Nanobody substitutions against a Salinimonas DUF3630 protein

The target is a DUF3630 family protein from Salinimonas, possibly a single domain of it.

Target sequence: MQQLTRTAIQQALIRHDEVIVLSLALPETPLKAQQLTQALTKHFALIPGDADWGADRYQVALNTSGNNNELRCILCVEWLCEAIWLEPTGTTTIESLWQALTEEAPHNN

Starting nanobody, numbered sequentially along the chain: DVQLVESGGGLVQPGGSLRLSCAASGDISSAFGVGWYRQAPGKQRELVATIYSEDQTLYADSVKGRFTISRDNAKNTVYLQMNSLRPEDTAVYYCNAKFFRRGGRPKAYWGQGTLVTVSS

Computed backbone of the complex, before any changes:
């Protein structure tokens, strides 16, 4: 599977009500779902929880580590509707999640 | 509930064009995405194109540059303009509209499909 870039992910973000929809190809295998998760964690400095597989869905918590500016969300993939989205959780607002995902990547140096 | 009806399918020669329409009986302006999918005999259903909010689009690689998805909210209709058609595009084409329901769970409504045949 071709690895997703930060730019490709950011261009796919759509805020809809209280979630962020991802306009990306649906992962058709468990490996591709893991690769999507890894791309998100890599590019946005998130730590994944345990993957939770249902009959027609995949969910995994994605959270920052550390103190200030904590983000908490769940990546959701649902095959019956063919949808990918992120839901903020805990005290994370949709506004803070959107801001974090749409900010420009910090440069090395 | 939303009912979707596809139309515009038919027989066309290679290199030809068709425009598919997906007319909705209920309001689809609040859908987070409306997509076109296709299924050829003996194959799995595959994405062709989805249009999301603010005209963001996603296309399958096999149709990029040849197909264009568009939405007319006033007519409650989504279109798929198919140009430069190839025999490999022969399939039943389905549309769906995707919503988030109370409780955050998504729900999709599917049409019955319209047949597109590309043949000499």
């Amino acid at each position: 599977m071709q690895q997703l870039t930060r730019t490709a992910i950011q261009q796919a973000l759509i805020r809809h009500d209280e979630v962020i929809v991802l306009s990306l190809a649906l992962p058709e295998t468990p490996l591709k779902a893991q690769q999507l998760t890894q791309a998100l964690t890599k590019h946005f400095a998130l730590i994944p929880g345990d993957a939770d597989w249902g009959a027609d869905r995949y969910q995994v918590a994605l959270n920052t580590s550390g103190n200030n500016n904590e983000l908490r969300c769940i990546l959701c993939v649902e095959w019956l509707c063919e949808a990918i989205w992120l839901e903020p959780t805990g005290t994370t607002t949709i506004e803070s999640l959107w801001q974090a995902l749409t900010e420009e990547a910090p440069h090395n140096n | 509930d939303v009912q979707l009806v596809e139309s515009g399918g038919g027989l066309v020669q290679p290199g030809g064009s068709l425009r598919l329409s997906c007319a909705a009986s209920g309001d689809i302006s609040s859908a987070f995405g409306v997509g076109w999918y296709r299924q050829a005999p003996g194959k799995q259903r595959e994405l062709v194109a989805t249009i999301y909010s603010e005209d963001q689009t996603l296309y399958a690689d096999s149709v990029k540059g040849r197909f264009t998805i568009s939405r007319d909210n006033a007519k409650n209709t989504v279109y798929l303009q198919m140009n430069s058609l190839r025999p490999e595009d022969t399939a039943v084409y389905y549309c769906n509209a995707k919503f988030f329901r109370r409780g955050g769970r998504p729900k999709a409504y599917w049409g019955q499909g319209t047949l597109v045949t590309v043949s000499s």

All structures and binding effects described here come from computation rather than measurement.

1. Binder Lys98, in CDR3, hydrogen-bonds to the backbone of target Cys81. If we swap in Lys98→Ile, does the binder hold onto the target any differently? Result: Yes, it is predicted to lose much of its hold. No reliable bound arrangement emerges. The short, branched isoleucine probably cannot replace lysine's reach and polar tip.

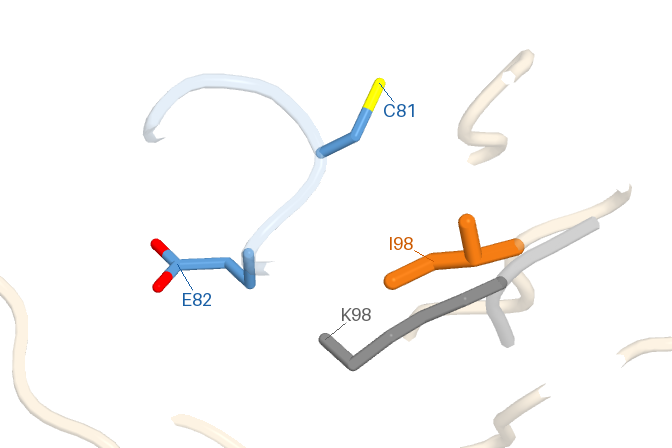
Lys98→Ile near target Cys81 and Glu82, with the old side chain gray, the new one orange and target residues blue. These views use one predicted model apiece and draw its polar contacts as dashes; the discussion ignores those that don't recur across predictions.

2. Binder Phe100, also in CDR3, rests against target His16, Val19, Val21 and Trp85. Could Phe100→Glu weaken the interaction? Result: Yes, the predicted weakening is large. Glutamate hydrogen-bonds to target His16 and the backbone of Asp17 and Glu18, but abandons both valines and the tryptophan. The new polar contacts apparently cannot repay the loss of nonpolar packing.

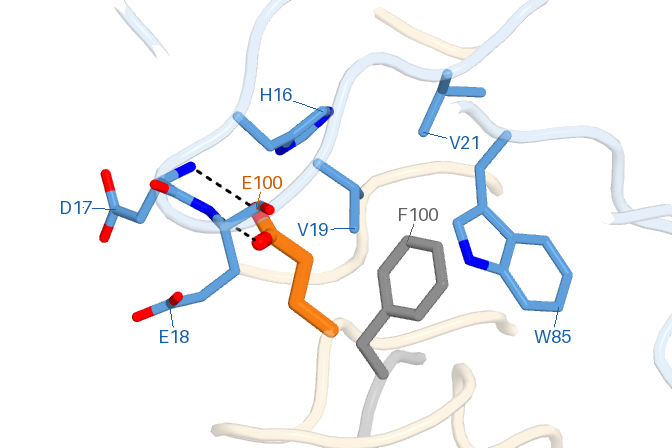
Phe100→Glu with target His16, Asp17, Glu18, Val19, Val21 and Trp85.

3. In CDR1, binder Phe32 lies against the target's strand residues His16, Val21 and Ala83. Does binding get worse or better with Phe32→Ile? Result: Far worse, by prediction. Isoleucine keeps the first two contacts but misses Ala83, suggesting that a broad ring fills this site better than a branched chain.

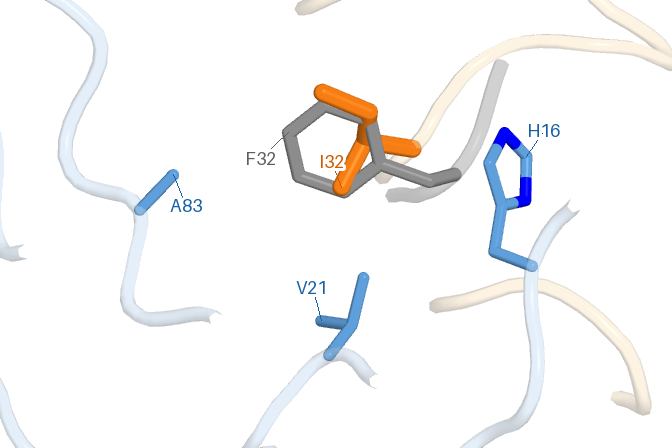
Phe32→Ile with target His16, Val21 and Ala83.

4. The baseline, the best design so far, still has Phe32 spanning those three target residues. Does Phe32→Asn change the binder's hold? Result: Yes, the modelled hold falls sharply, and the complex has no dependable placement. Asparagine is small and polar, probably a poor cover for valine and alanine.

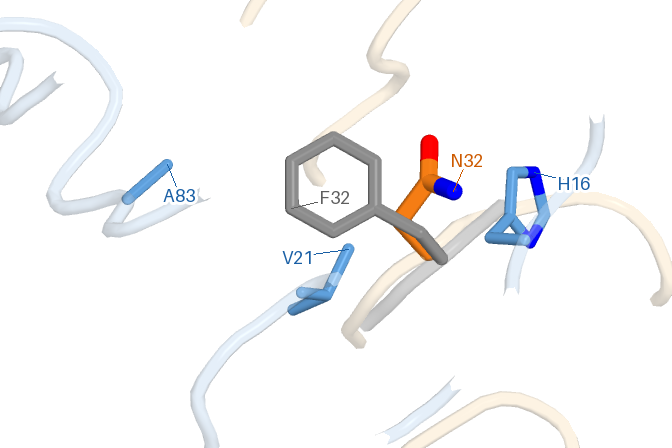
Phe32→Asn, laid onto the earlier design's pose, with target His16, Val21 and Ala83.

5. Binder Glu54, in CDR2, makes no lasting contact with the target. Could Glu54→Asn weaken the interaction? Result: Unlikely; it is predicted to strengthen it, and this becomes the baseline. Asn54 settles against target Ile14, while binder Gln56 gains a hydrogen bond to target Ser23 and binder Lys98 packs against target Cys81. A neutral amide may sit beside nonpolar isoleucine more easily than a charged group does.

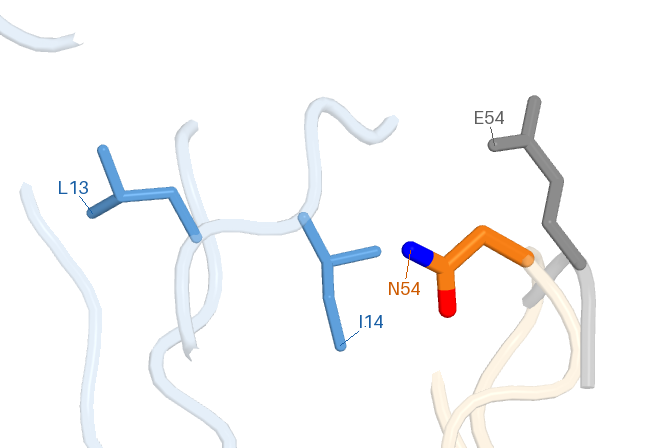
Glu54→Asn with target Leu13 and Ile14.

6. In the new baseline, binder Phe32 still meets target His16, Val21 and Ala83. Is binding worse or better with Phe32→Gln? Result: Much worse, the prediction says. Glutamine touches Val21 and hydrogen-bonds to His16, but loses Ala83. One hydrogen bond seems a poor trade for the ring's flat surface.

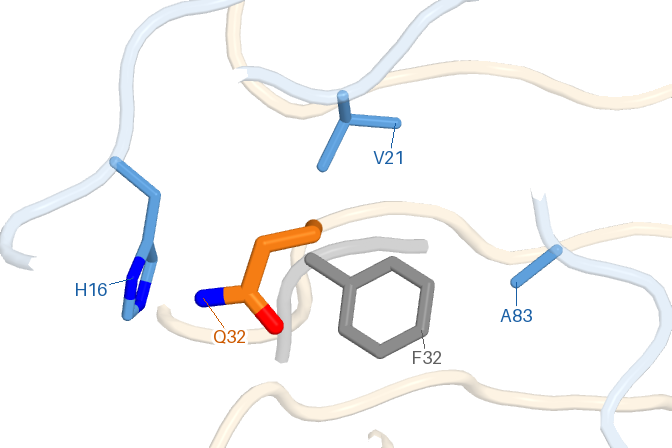
Phe32→Gln with target His16, Val21 and Ala83.

7. Binder Phe100 covers target His16, Val19, Val21 and Trp85. With Phe100→Tyr, does the binder hold on any differently? Result: Yes, it is expected to lose hold. Of the four contacts, tyrosine keeps only Val19. Its hydroxyl needs room and a polar partner, which may force the ring out of position.

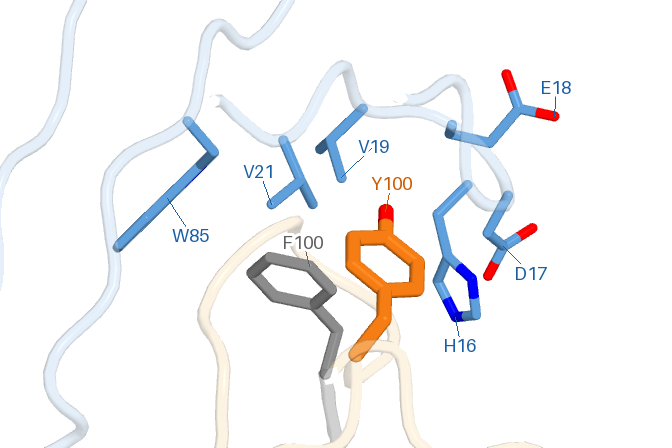
Phe100→Tyr with target His16, Val19, Val21 and Trp85.

8. Binder Gly104, in CDR3, only grazes target Trp85. Could Gly104→Pro weaken the interaction? Result: Unlikely; predicted binding stays similar, and the baseline stands. Proline contacts target Val19 and Glu87, while binder Phe100 loses target His16. The gain and loss may offset each other.

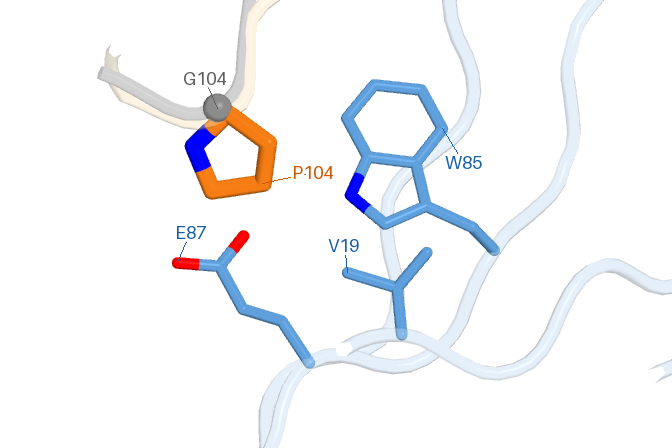
Gly104→Pro with target Val19, Trp85 and Glu87.

9. Binder Ala31, in CDR1, just brushes target His16. Does Ala31→Val make binding worse or better? Result: Worse, as modelled. Valine makes no firmer contact, and target His16 loses both a hydrogen bond from binder Ser53 and its packing with binder Phe100. The extra bulk may disturb the neighboring loops.

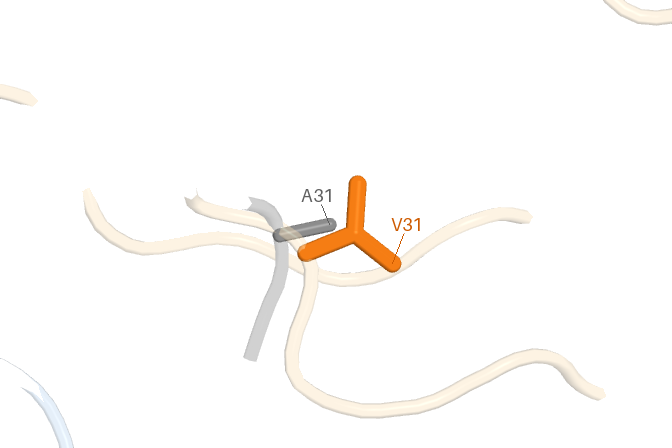
Ala31→Val, with no target residue close enough to be drawn.

10. Return to binder Phe32 and its target partners His16, Val21 and Ala83. If we swap in Phe32→Tyr, does the hold change? Result: Yes, it is predicted to weaken, though less than with the earlier replacements here. Tyrosine keeps all three contacts, but binder Tyr52 loses target Val21 and binder Ser53 loses its hydrogen bond to target His16. The ring seems to suit the site, while the hydroxyl may unsettle CDR2.

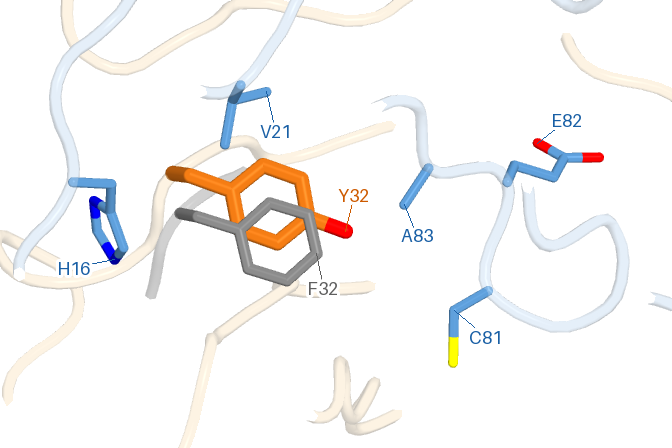
Phe32→Tyr with target His16, Val21, Cys81, Glu82 and Ala83.

11. Binder Tyr52, in CDR2, lies across target Ile14, Val21 and Ser23. Could Tyr52→Ile weaken the interaction? Result: Yes, severely in the prediction, which yields no trustworthy bound position. Isoleucine is probably too short to bridge these residues, though there are no reliable new contacts to confirm that.

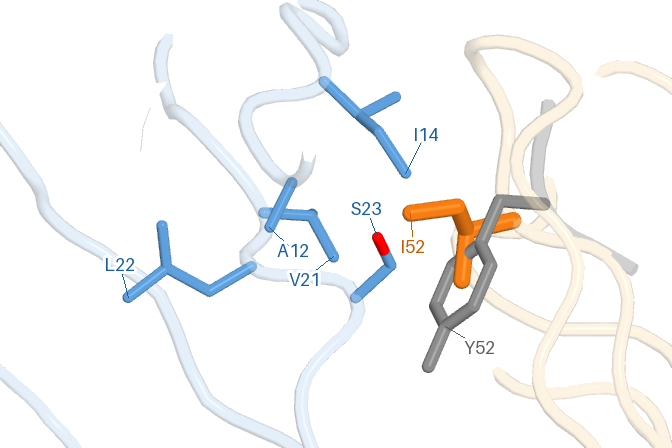
Tyr52→Ile, laid onto the earlier design's pose, with target Ile14, Val21 and Ser23.

12. Binder Gly104 has only its faint contact with target Trp85. Does binding get worse or better with Gly104→Arg? Result: Neither, by prediction, so glycine stays. Arginine rests against target Glu87 without forming a salt bridge. This position probably lies at the rim, where very different side chains fit but add little.

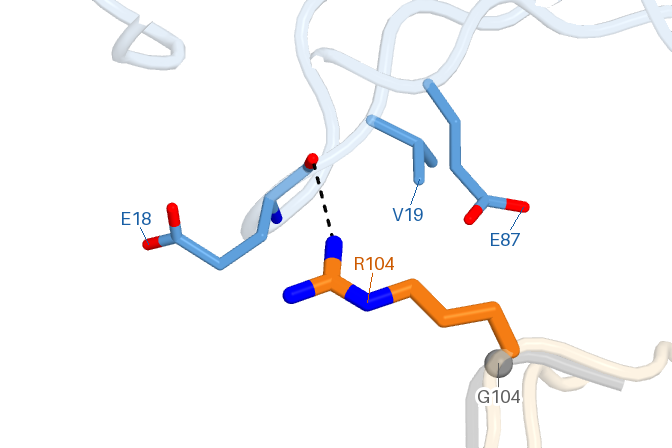
Gly104→Arg with target Glu18, Val19 and Glu87.

13. Binder Gln56, in CDR2, touches target Ile14 and hydrogen-bonds to target Ser23 and the backbone of Gln11. Does Gln56→Asn change the binder's hold? Result: Yes, it is predicted to hold on better, and the substitution joins Asn54 in the baseline. Asparagine gives up Ile14 but keeps both hydrogen bonds. Binder Leu58 now reaches target Ser23, although binder Phe100 loses target His16. The shorter amide may make the same bonds with less flexibility to surrender.

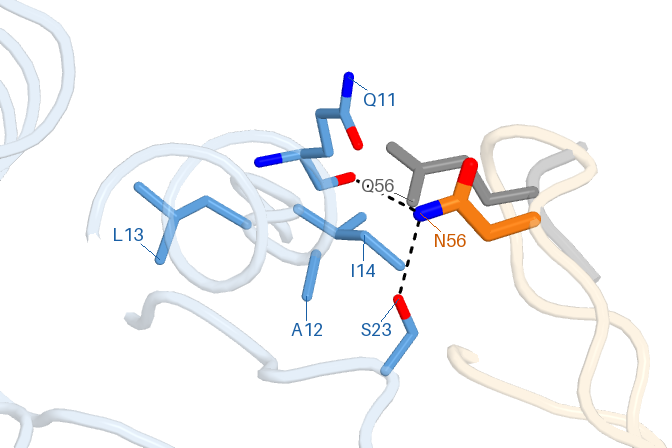
Gln56→Asn with target Gln11, Ile14 and Ser23.

14. Binder Ala108, in CDR3, now only skims Cys81 in a target loop. Could Ala108→Gln weaken the interaction? Result: Yes, weaker binding is predicted. Glutamine packs against Cys81 and hydrogen-bonds to the backbone of target Leu80, but binder Leu58 loses target Ser23. A longer side chain here may shift the binder at CDR2's expense.

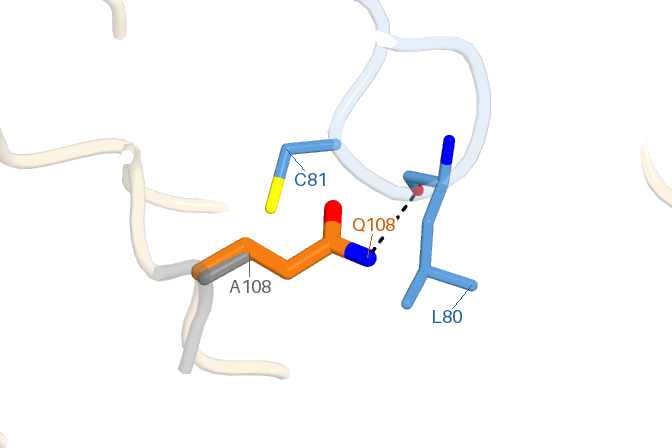
Ala108→Gln with target Leu80 and Cys81.

15. Binder Ala108 remains in light contact with target Cys81. Is binding worse or better with Ala108→Lys? Result: Far worse, as computed. Lysine makes the same contacts as glutamine, but binder Tyr52, Ser53 and Leu58 lose target Val21, His16 and Ser23, respectively. Despite some new CDR3 packing, this again suggests that length here pulls CDR2 out of place.

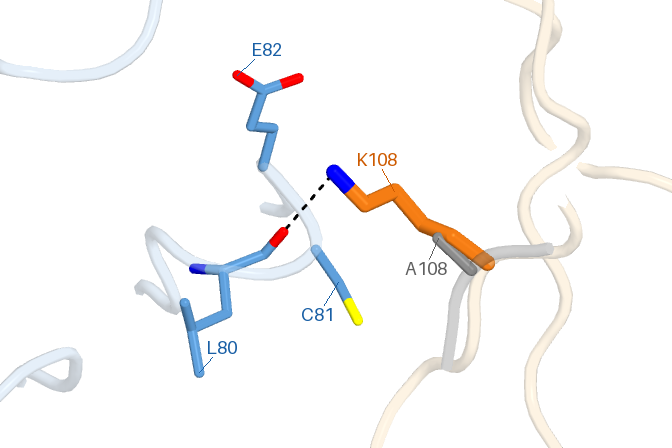
Ala108→Lys with target Leu80, Cys81 and Glu82.

16. Binder Phe32 continues to bridge target His16, Val21 and Ala83. With Phe32→Leu, does the binder hold on any differently? Result: Yes, its predicted hold drops steeply. Leucine misses Ala83, and target His16 loses hydrogen bonds from binder Ser53 and the backbone of binder Ser30. As with isoleucine, being hydrophobic appears insufficient without the ring's shape.

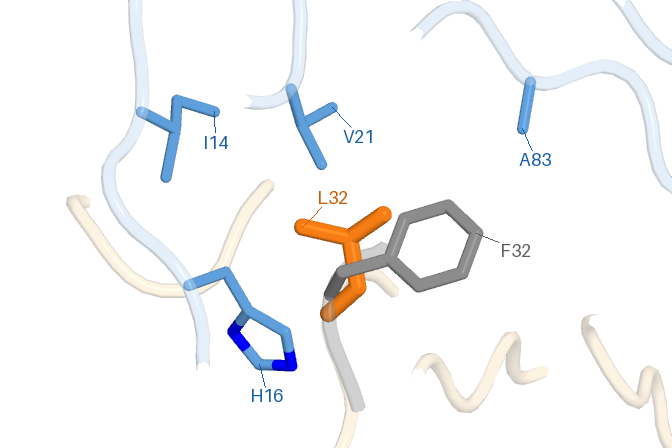
Phe32→Leu with target His16, Val21 and Ala83.

17. Binder Pro106, in CDR3, sits against target Glu78, Cys81 and Trp85. Could Pro106→Val weaken the interaction? Result: Unlikely; computed binding is about the same, and proline stays. Valine keeps Cys81 and Trp85 but not Glu78, and the backbone of binder Gly104 gains a hydrogen bond to target Arg57. A compact nonpolar side chain seems to be enough here.

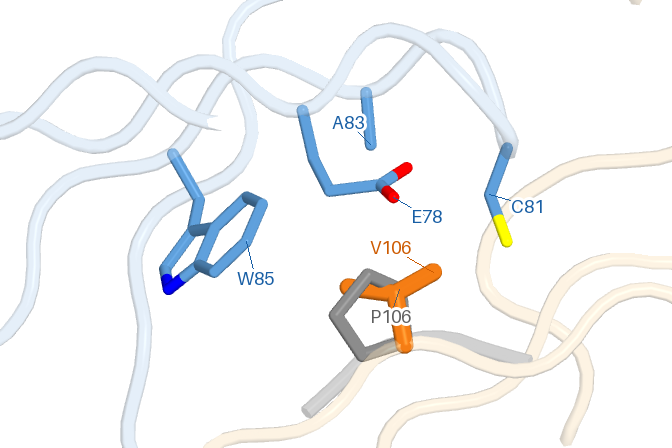
Pro106→Val with target Glu78, Cys81, Ala83 and Trp85.

18. Binder Asn54 rests on target Ile14. Does binding get worse or better with Asn54→Glu, which restores the starting residue while keeping Asn56? Result: Worse, by prediction. Glutamate again finds no steady partner. Binder Asn56 picks up target Ile14, but binder Tyr37 loses a hydrogen bond to target Glu82. The neutral amide thus appears preferable at 54 with either residue at 56.

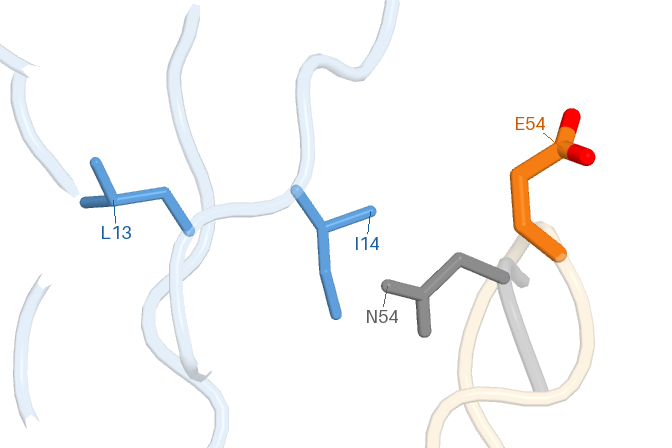
Asn54→Glu with target Leu13 and Ile14.

The best design overall carries Glu54→Asn + Gln56→Asn. It is predicted to bind better than the starting nanobody, with a confidently modelled interface.

Final sequence: DVQLVESGGGLVQPGGSLRLSCAASGDISSAFGVGWYRQAPGKQRELVATIYSNDNTLYADSVKGRFTISRDNAKNTVYLQMNSLRPEDTAVYYCNAKFFRRGGRPKAYWGQGTLVTVSS

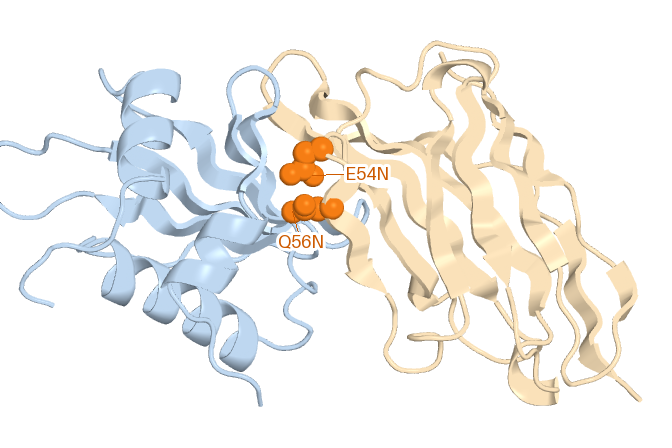
The whole final complex, with the target pale blue, the binder pale orange and the side chains that differ from the start as orange spheres.

The predictions favor aromatic rings on the target's strands: binder Phe32 over target His16, Val21 and Ala83; binder Phe100 over target Val19, Val21 and Trp85; and binder Tyr52 over target Ile14, Val21 and Ser23. In CDR2 they favor short, neutral amides, with Asn54 against target Ile14 and Asn56 bonding to target Gln11 and Ser23. They also favor keeping binder Lys98 beside target Cys81 and a compact nonpolar residue at binder position 106. Binder position 104 tolerates variety without predicted gain.

On the same computed evidence, a binder should avoid nonaromatic replacements for the three rings, an added hydroxyl at 32 or 100, glutamate at 54, isoleucine at 98, and side chains bulkier than alanine at 31 or 108, even when a substitution offers a new hydrogen bond.